The target was D-alanine--poly(Phosphoribitol) ligase subunit 2 from Fournierella, possibly a single domain of it.

Target sequence: MNEAQFEQKVRCLLAEACGSSAALNEGADLLETGLLDSLALITLLAGLEDMGVEIQPTQVERDAFRTADSIAELCKTFARQAGVVV

Starting antibody Fv, numbered sequentially along each chain: VH: QVQLQESGPGLVKPSETLSLTCTVSGGSIIHFSYIFGWIRQPPGKGLEWIGSILLMWFPDYNPSLKSRVTISVDTSKNQFSLKMNSMTAADTAVYYCAREELYRNKGSPYGPSLFIDYWGQGTLVTVSS VL: QSALTQPPSVSGAPGQRVAISCTGSSANSGAGILVHWYQQLPRTAPKLLIYGNSNRPSGVPDRFSGSQSGTSASLVITGLQPEDEADYFCQSSADGSDYLVFGTGTKVTVL

Predicted starting complex, target first:
């Protein structure tokens, strides 16, 4: 799939995992608001694994999960490495 | 086969801080698939979730205990720890460490849920002067 | 914060069927209840018995089964054995939360 299609799937997974479309609001801080808790995060990562994308915990920092945009960029980086996107 | 083992003092004086450590063998605590947590059980009573941590960055705590609880990870020893400040007699309990796993059923109306697939042996902590 | 209510005790003779209910509050209502079940033998740690309402992990005998209807889940033990005498707890995650909520617990007595 192309990167735009992949990013849309990531954003859908994120909203589902957080239980709210507010997770996609521009500039929303998912960590400070608590929208991305440990259940939401592990659920998001399970959805990415279903798509063939496995994020390596030693290659990321906490702040990569702060916003929908930072999560989308992180996921695209690992998707390119896994050959999931062209 | 994953095993969890609690360690720490069995006796704590009132107002002091409890410090417990859980050693994990047979699997890494640095894993996105598993959450590690603490549960307690007062003698003859039910189970109470204290808190859990994903990796070393995403702790979550029981709201009734949150002000005095800290959970942390030592990756070099494959251990995670509980600190609980201001102990009282009401905190006397068996303390368990636990590994939590995600349950999800695609297309289910229930959404995802966490369950405990491995429990430690438990350690009795008595709060007494 | 959801509550999970269980009967305090149930009893049966060897070979009989017993059922343990786990009922959520109205704050837990919606699509239905999703629970996990633990067995705690005397003086031991709990162990996983059933997850996701009805799934039996490897090593758990098939005389243990789970189901749900609405805001209530049930653990059924058929062919009750003396070694089934234990405390049984249901547990859920609260809706949209990573908090673990345990049921009040049920003591099963084998007569």
């Amino acid at each position: 799939m192309n990167e735009a299609q992949f990013e849309q799937k990531v954003r859908c997974l994120l909203a589902e995992a957080c239980g709210s479309s507010a997770a996609l609001n521009e500039g929303a801080d998912l960590l400070e608001t608590g929208l991305l808790d440990s259940l939401a995060l592990i659920t998001l990562l399970a959805g990415l694994e279903d798509m063939g994308v496995e994020i390596q915990p030693t290659q990321v920092e906490r702040d990569a999960f702060r916003t929908a945009d930072s999560i989308a960029e992180l996921c695209k980086t690992f998707a390119r490495q896994a050959g999931v996107v062209v | 086969q994953v095993q969890l083992q609690e360690s720490g003092p069995g006796l704590v004086k009132p107002s002091e801080t409890l410090s417990l450590t859980c050693t994990v063998s047979g699997g890494s605590i640095i894993h996105f698939s598993y959450i590690f947590g603490w549960i307690r059980q007062p003698p003859g009573k039910g189970l109470e979730w204290i808190g859990s941590i994903l990796l070393m960055w995403f702790p979550d705590y029981n709201p009734s205990l949150k002000s005095r609880v800290t959970i942390s990870v030592d990756t070099s020893k494959n251990q995670f720890s509980l600190k609980m400040n201001s102990m009282t007699a009401a905190d006397t309990a068996v303390y368990y460490c636990a590994r939590e796993e995600l349950y999800r059923n695609k297309g289910s109306p229930y959404g995802p849920s966490l369950f405990i697939d491995y429990w430690g042996q438990g350690t009795l902590v008595t709060v007494s002067s | 914060q959801s509550a999970l209510t269980q009967p305090p005790s149930v009893s049966g003779a060897p070979g009989q069927r017993v059922a343990i209910s786990c009922t959520g509050s109205s704050a837990n209502s919606g699509a239905g209840i999703l629970v996990h079940w633990y067995q705690q033998l005397p003086r031991t740690a709990p162990k996983l018995l059933i997850y996701g309402n009805s799934n039996r992990p490897s090593g758990v005998p098939d005389r243990f089964s789970g189901s749900q209807s609405g805001t209530s889940a049930s653990l059924v033990i058929t062919g009750l054995q003396p070694e089934d005498e234990a405390d049984y707890f249901c547990q859920s995650s609260a809706d949209g939360s990573d908090y673990l909520v345990f049921g009040t617990g049920t003591k099963v007595t084998v007569l």

Every structure and every effect on binding described here was predicted by computation, and none was measured.

We began with heavy I35V, in CDR-H1, where the isoleucine rested against the target's Ser38 and Ile42. Predicted binding was about the same, so the starting design remained the parent. Valine only grazed Ile42, which suggested that the fuller contact added little.

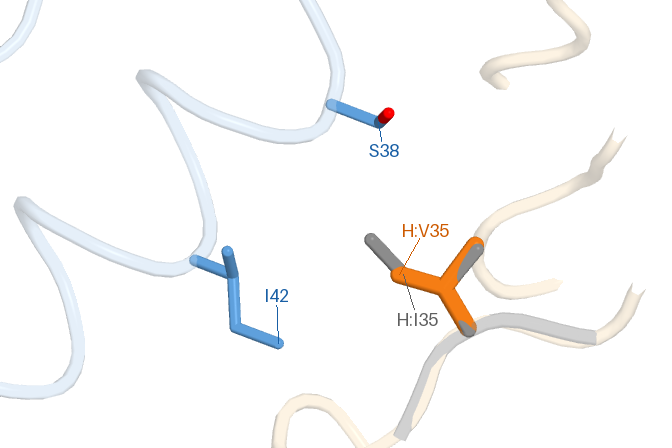
Heavy I35V near the target's Ser38 and Ile42, with the old side chain in gray, the new one in orange and target residues in blue. Only one of the repeated predictions is pictured each time, with dashes for its possible hydrogen bonds; a bond that most other predictions lack is treated as absent in the text.

Next came heavy D60S, in CDR-H2. The aspartate hydrogen-bonded to the target's Ser38, including its backbone. The edit outperformed the parent in silico and was carried forward. Serine made only faint contact with Ser38, so the benefit may have come from removing a negative charge near the target's Asp37.

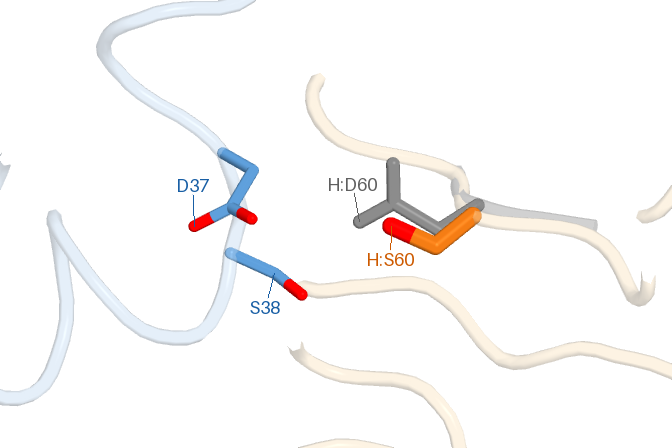
Heavy D60S beside the target's Asp37 and Ser38.

In the same loop, heavy F58Y added a hydroxyl to a ring that lay against the target's Leu31, Leu41 and Phe65. It was predicted to be tolerated, with no advantage, and the parent stayed. Tyrosine met Leu31 and Arg62, while heavy Trp57 traded the target's Val60 and Glu61 for Leu31 and Leu36. The two aromatics could apparently share this surface in more than one way.

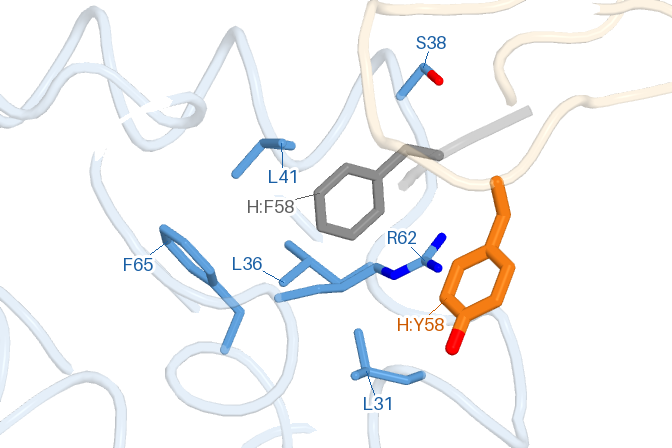
Heavy F58Y among the target's Leu31, Leu41, Arg62 and Phe65.

Heavy L102I moved the branch point of a CDR-H3 side chain that sat on the target's helical Ile42. The result was a predicted loss. Isoleucine kept Ile42 and added Thr43, so the contacts offered no explanation, though branching nearer the backbone may have suited the loop less well.

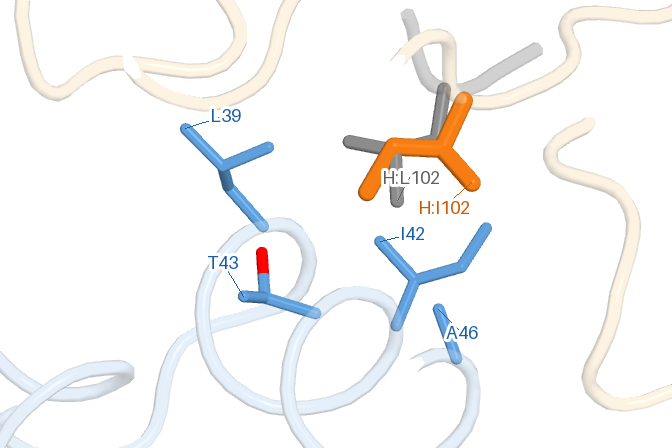
Heavy L102I with the target's Leu39, Ile42, Thr43 and Ala46.

We turned to CDR-L3 with light D98M. The aspartate touched the target's Asp37 and Leu39 and hydrogen-bonded to Ser38, despite sharing a charge with Asp37. Predicted binding was weaker. Methionine leaned on Ser38 and Leu39 without that hydrogen bond, and heavy Trp57 lost its backbone bond to the target's Arg62. Those bonds were probably worth more than relief from the repulsion.

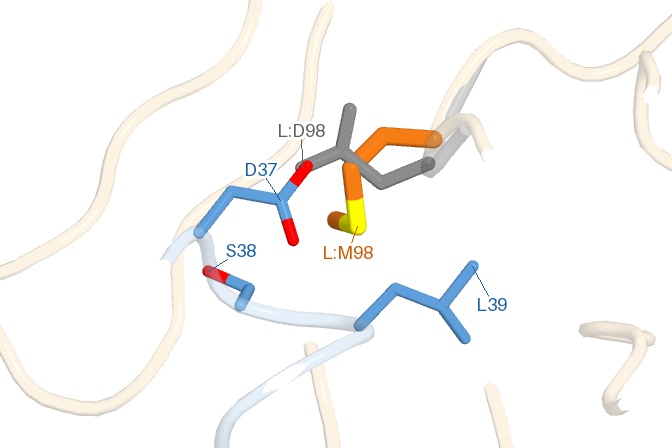
Light D98M against the target's Asp37, Ser38 and Leu39.

Nearby, light G96R put a long, positive side chain where glycine just brushed the target's Leu39. The design was level with the parent in silico and was not kept. Arginine reached the backbone of the target's Glu16, but that hydrogen bond perhaps only repaid the cost of holding a flexible side chain still.

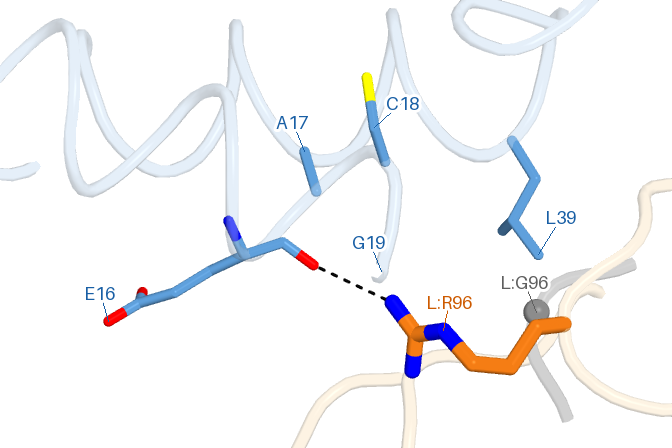
Light G96R with the target's Glu16 to Gly19 and Leu39.

Back in CDR-H1, heavy Y34T replaced a tyrosine that had only marginal contact with the target's Ile42. This was predicted to impair binding. Threonine was equally marginal, while heavy Ile35 lost the target's Ser38 and heavy Leu54 gained Ile42. The tyrosine may have been helping to position its neighbors.

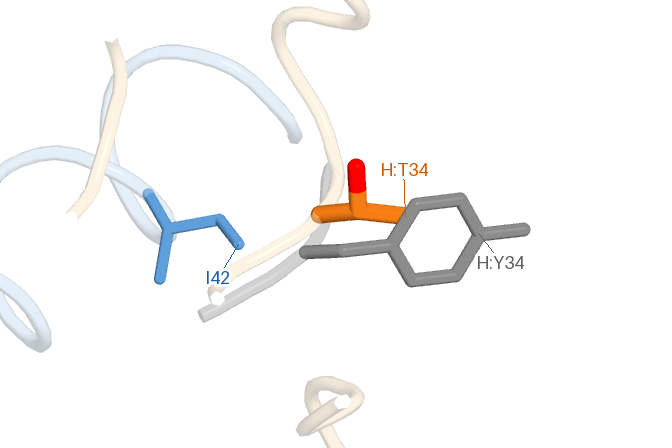
Heavy Y34T near the target's Ile42.

The following round took heavy R104L, in CDR-H3. Arginine lay on the target's Ala46, hydrogen-bonded to its backbone and formed a salt bridge with Asp50. The edit underperformed in silico. Leucine gave up all of this for a glancing contact with Thr43. This acidic end of the helix seemed to call for reach and positive charge.

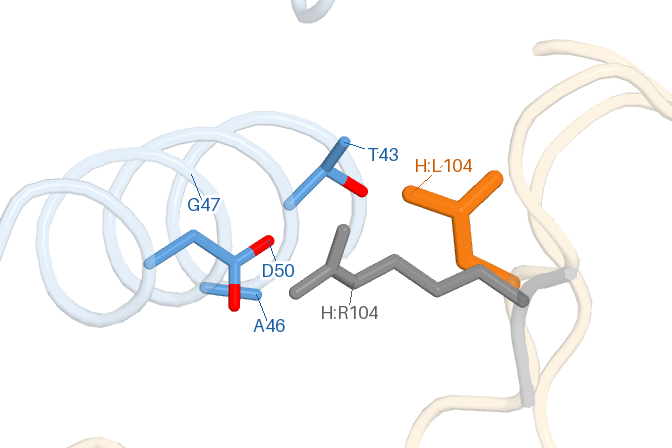
Heavy R104L alongside the target's Thr43, Ala46, Gly47 and Asp50.

Then heavy Y34F, heavy K106M and light G96V came together. The tyrosine skimmed the target's Ile42, the lysine paired with Asp50, and the glycine skimmed Leu39. The combination was predicted to be damaging. Phenylalanine still grazed Ile42, valine grazed Asp37, and methionine found no lasting partner. The missing salt bridge was a plausible cause, but no edit was tested alone.

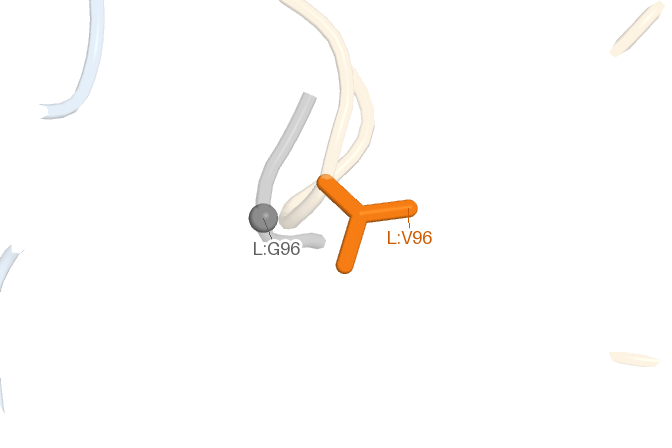
Light G96V, with no target residue close enough to be drawn.

Heavy F32R exchanged a ring for a charge in CDR-H1, where phenylalanine nestled against the target's Leu45, Ile55, Pro57 and Phe65. It gave a predicted gain and became the parent, joining heavy D60S. Arginine formed salt bridges with the target's helical Glu49 and with Glu54 in the adjoining loop, and heavy Leu54 picked up Ile42. Pairing with the acids bordering this hydrophobic patch apparently outweighed the ring's packing.

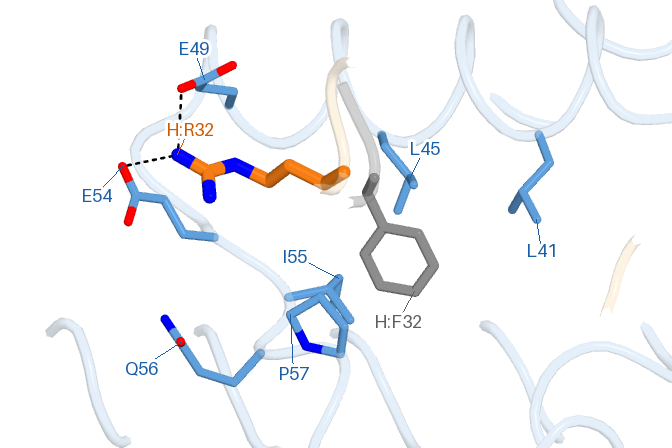
Heavy F32R amid the target's Leu45, Glu49, Glu54, Ile55 and Pro57.

We revisited CDR-H2 with heavy S60E. In this parent, the serine hydrogen-bonded to the target's Ser38. Predicted binding weakened. Glutamate held no consistent contact, and light Asp98 no longer packed against Ser38. As with the original aspartate, an acid seemed a poor neighbor for the target's Asp37, and the extra length may also have hurt.

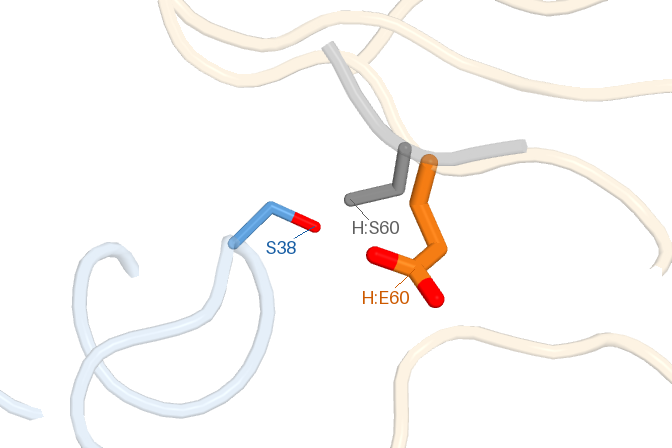
Heavy S60E near the target's Ser38.

Heavy P112Y altered a CDR-H3 proline seated on the target's Leu39 and Thr43. We saw a predicted loss. Tyrosine, although larger, retained only Thr43. Proline's compact ring probably fitted the helix better, and its restricted backbone may have steadied the loop.

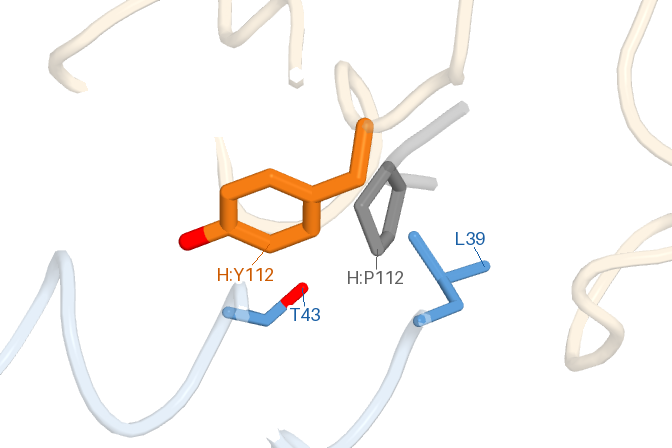
Heavy P112Y over the target's Leu39 and Thr43.

With heavy S33I, a hydrophobic side chain replaced a CDR-H1 serine lying at the fringe of the target's Ile42 and Glu49. This design underperformed the parent in silico. Isoleucine merely brushed Ile42, so it may have added bulk near an acidic edge without useful packing in return.

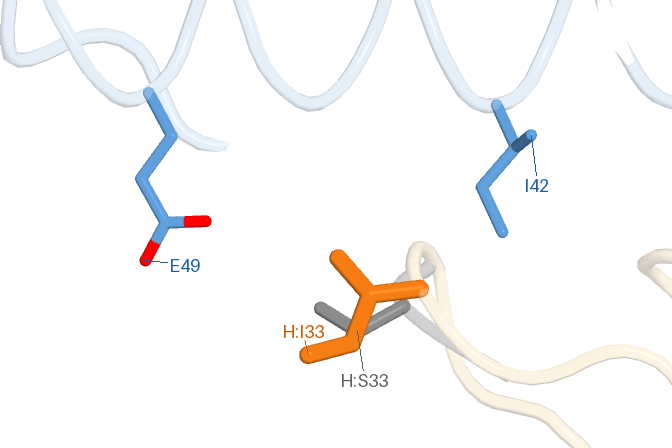
Heavy S33I near the target's Ile42 and Glu49.

Heavy F58A removed the ring that contacted the target's Leu31, Leu41 and Phe65, at a position whose backbone also hydrogen-bonded to Ser38. Predicted binding was far weaker. Alanine scarcely reached Ser38 and Arg62, and heavy Trp57, though gaining Leu31, lost its backbone bond to Arg62. Since tyrosine had been tolerated, the likely requirement was a large ring that filled space and braced the loop.

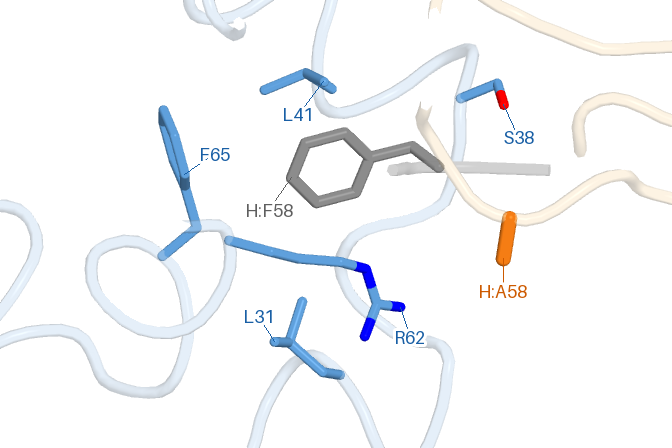
Heavy F58A among the target's Leu31, Leu41, Arg62 and Phe65.

Heavy S60Q put a longer, neutral side chain in place of the serine bonded to the target's Ser38. It was predicted to impair binding. Glutamine lost the bond and only grazed Asp37 and Ser38. Charge alone therefore could not explain this position: serine had bettered aspartate, glutamate and glutamine, suggesting that small size mattered too.

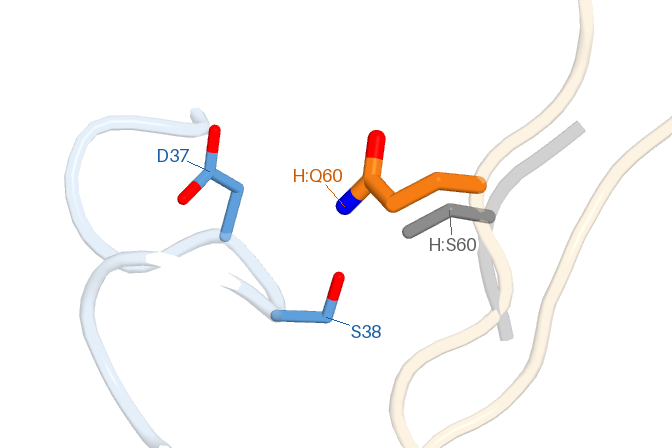
Heavy S60Q beside the target's Asp37 and Ser38.

Another round combined heavy L54Y, L55V and Y110G. In CDR-H2, Leu54 lay on the target's Ser38, Leu41 and Ile42, and Leu55 on Pro57, while Tyr110 in CDR-H3 had no persistent contact. Together the edits were predicted to be advantageous, and all were kept. Tyr54 spanned the target's Leu41, Ile42 and Leu45, Val55 only brushed Pro57, and Gly110 stayed clear.

Around them, heavy Arg32 gained the target's Pro57, heavy Met56 gained a backbone bond to Arg62, and heavy Trp57 gained Leu31. Heavy Phe58 let go of Leu41, and heavy Pro112 of Leu39. Broader coverage of the hydrophobic helix face may have helped, but no single edit could be credited.

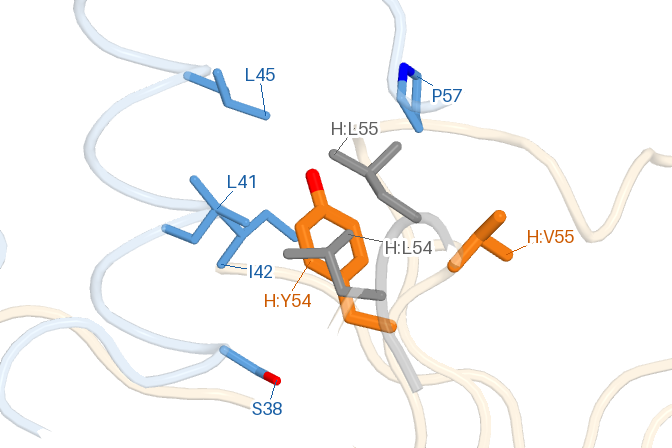
Heavy L54Y and L55V with the target's Ser38, Leu41, Ile42, Leu45 and Pro57.

That design was the best overall, carrying heavy F32R, L54Y, L55V, D60S and Y110G with an unchanged light chain. It far outperformed the start in silico, and its interface was modelled with confidence.

Final sequence: VH: QVQLQESGPGLVKPSETLSLTCTVSGGSIIHRSYIFGWIRQPPGKGLEWIGSIYVMWFPSYNPSLKSRVTISVDTSKNQFSLKMNSMTAADTAVYYCAREELYRNKGSPGGPSLFIDYWGQGTLVTVSS VL: QSALTQPPSVSGAPGQRVAISCTGSSANSGAGILVHWYQQLPRTAPKLLIYGNSNRPSGVPDRFSGSQSGTSASLVITGLQPEDEADYFCQSSADGSDYLVFGTGTKVTVL

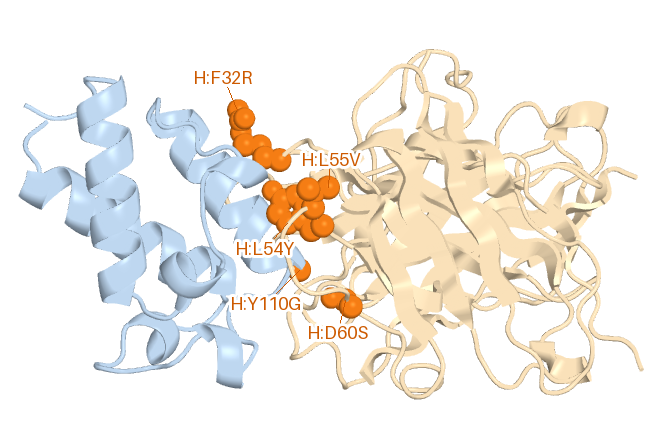
The final complex, with the target in pale blue, the binder in pale orange and side chains that differ from the start as orange spheres.

So what did this target want? The predictions favored hydrophobic cover for its helical face and the neighboring patch around Leu31 and Phe65. Heavy Tyr54 and Trp57 supplied broad rings, and heavy position 58 needed an aromatic, phenylalanine or tyrosine. Heavy Leu102, Pro112 and Leu114 covered the target's Ile42, Thr43 and Leu39, while heavy position 35 accepted isoleucine or valine.

At the acidic border, the predictions favored long, positive side chains: heavy Arg32 for the target's Glu49 and Glu54, and heavy Arg104 for Asp50. Near the target's Asp37 and Ser38, they favored a small, neutral serine at heavy 60 and the hydrogen-bonding aspartate at light 98. Backbone bonds from heavy Met56 and Trp57 to the target's Arg62 completed the modelled interface.

The predictions argued against stripping the ring from heavy 58 or 34, placing acidic or longer side chains at heavy 60, and reshaping heavy Leu102 or Pro112. They also discouraged hydrophobic replacements for heavy Ser33, heavy Arg104 and light Asp98, along the polar rim of the site.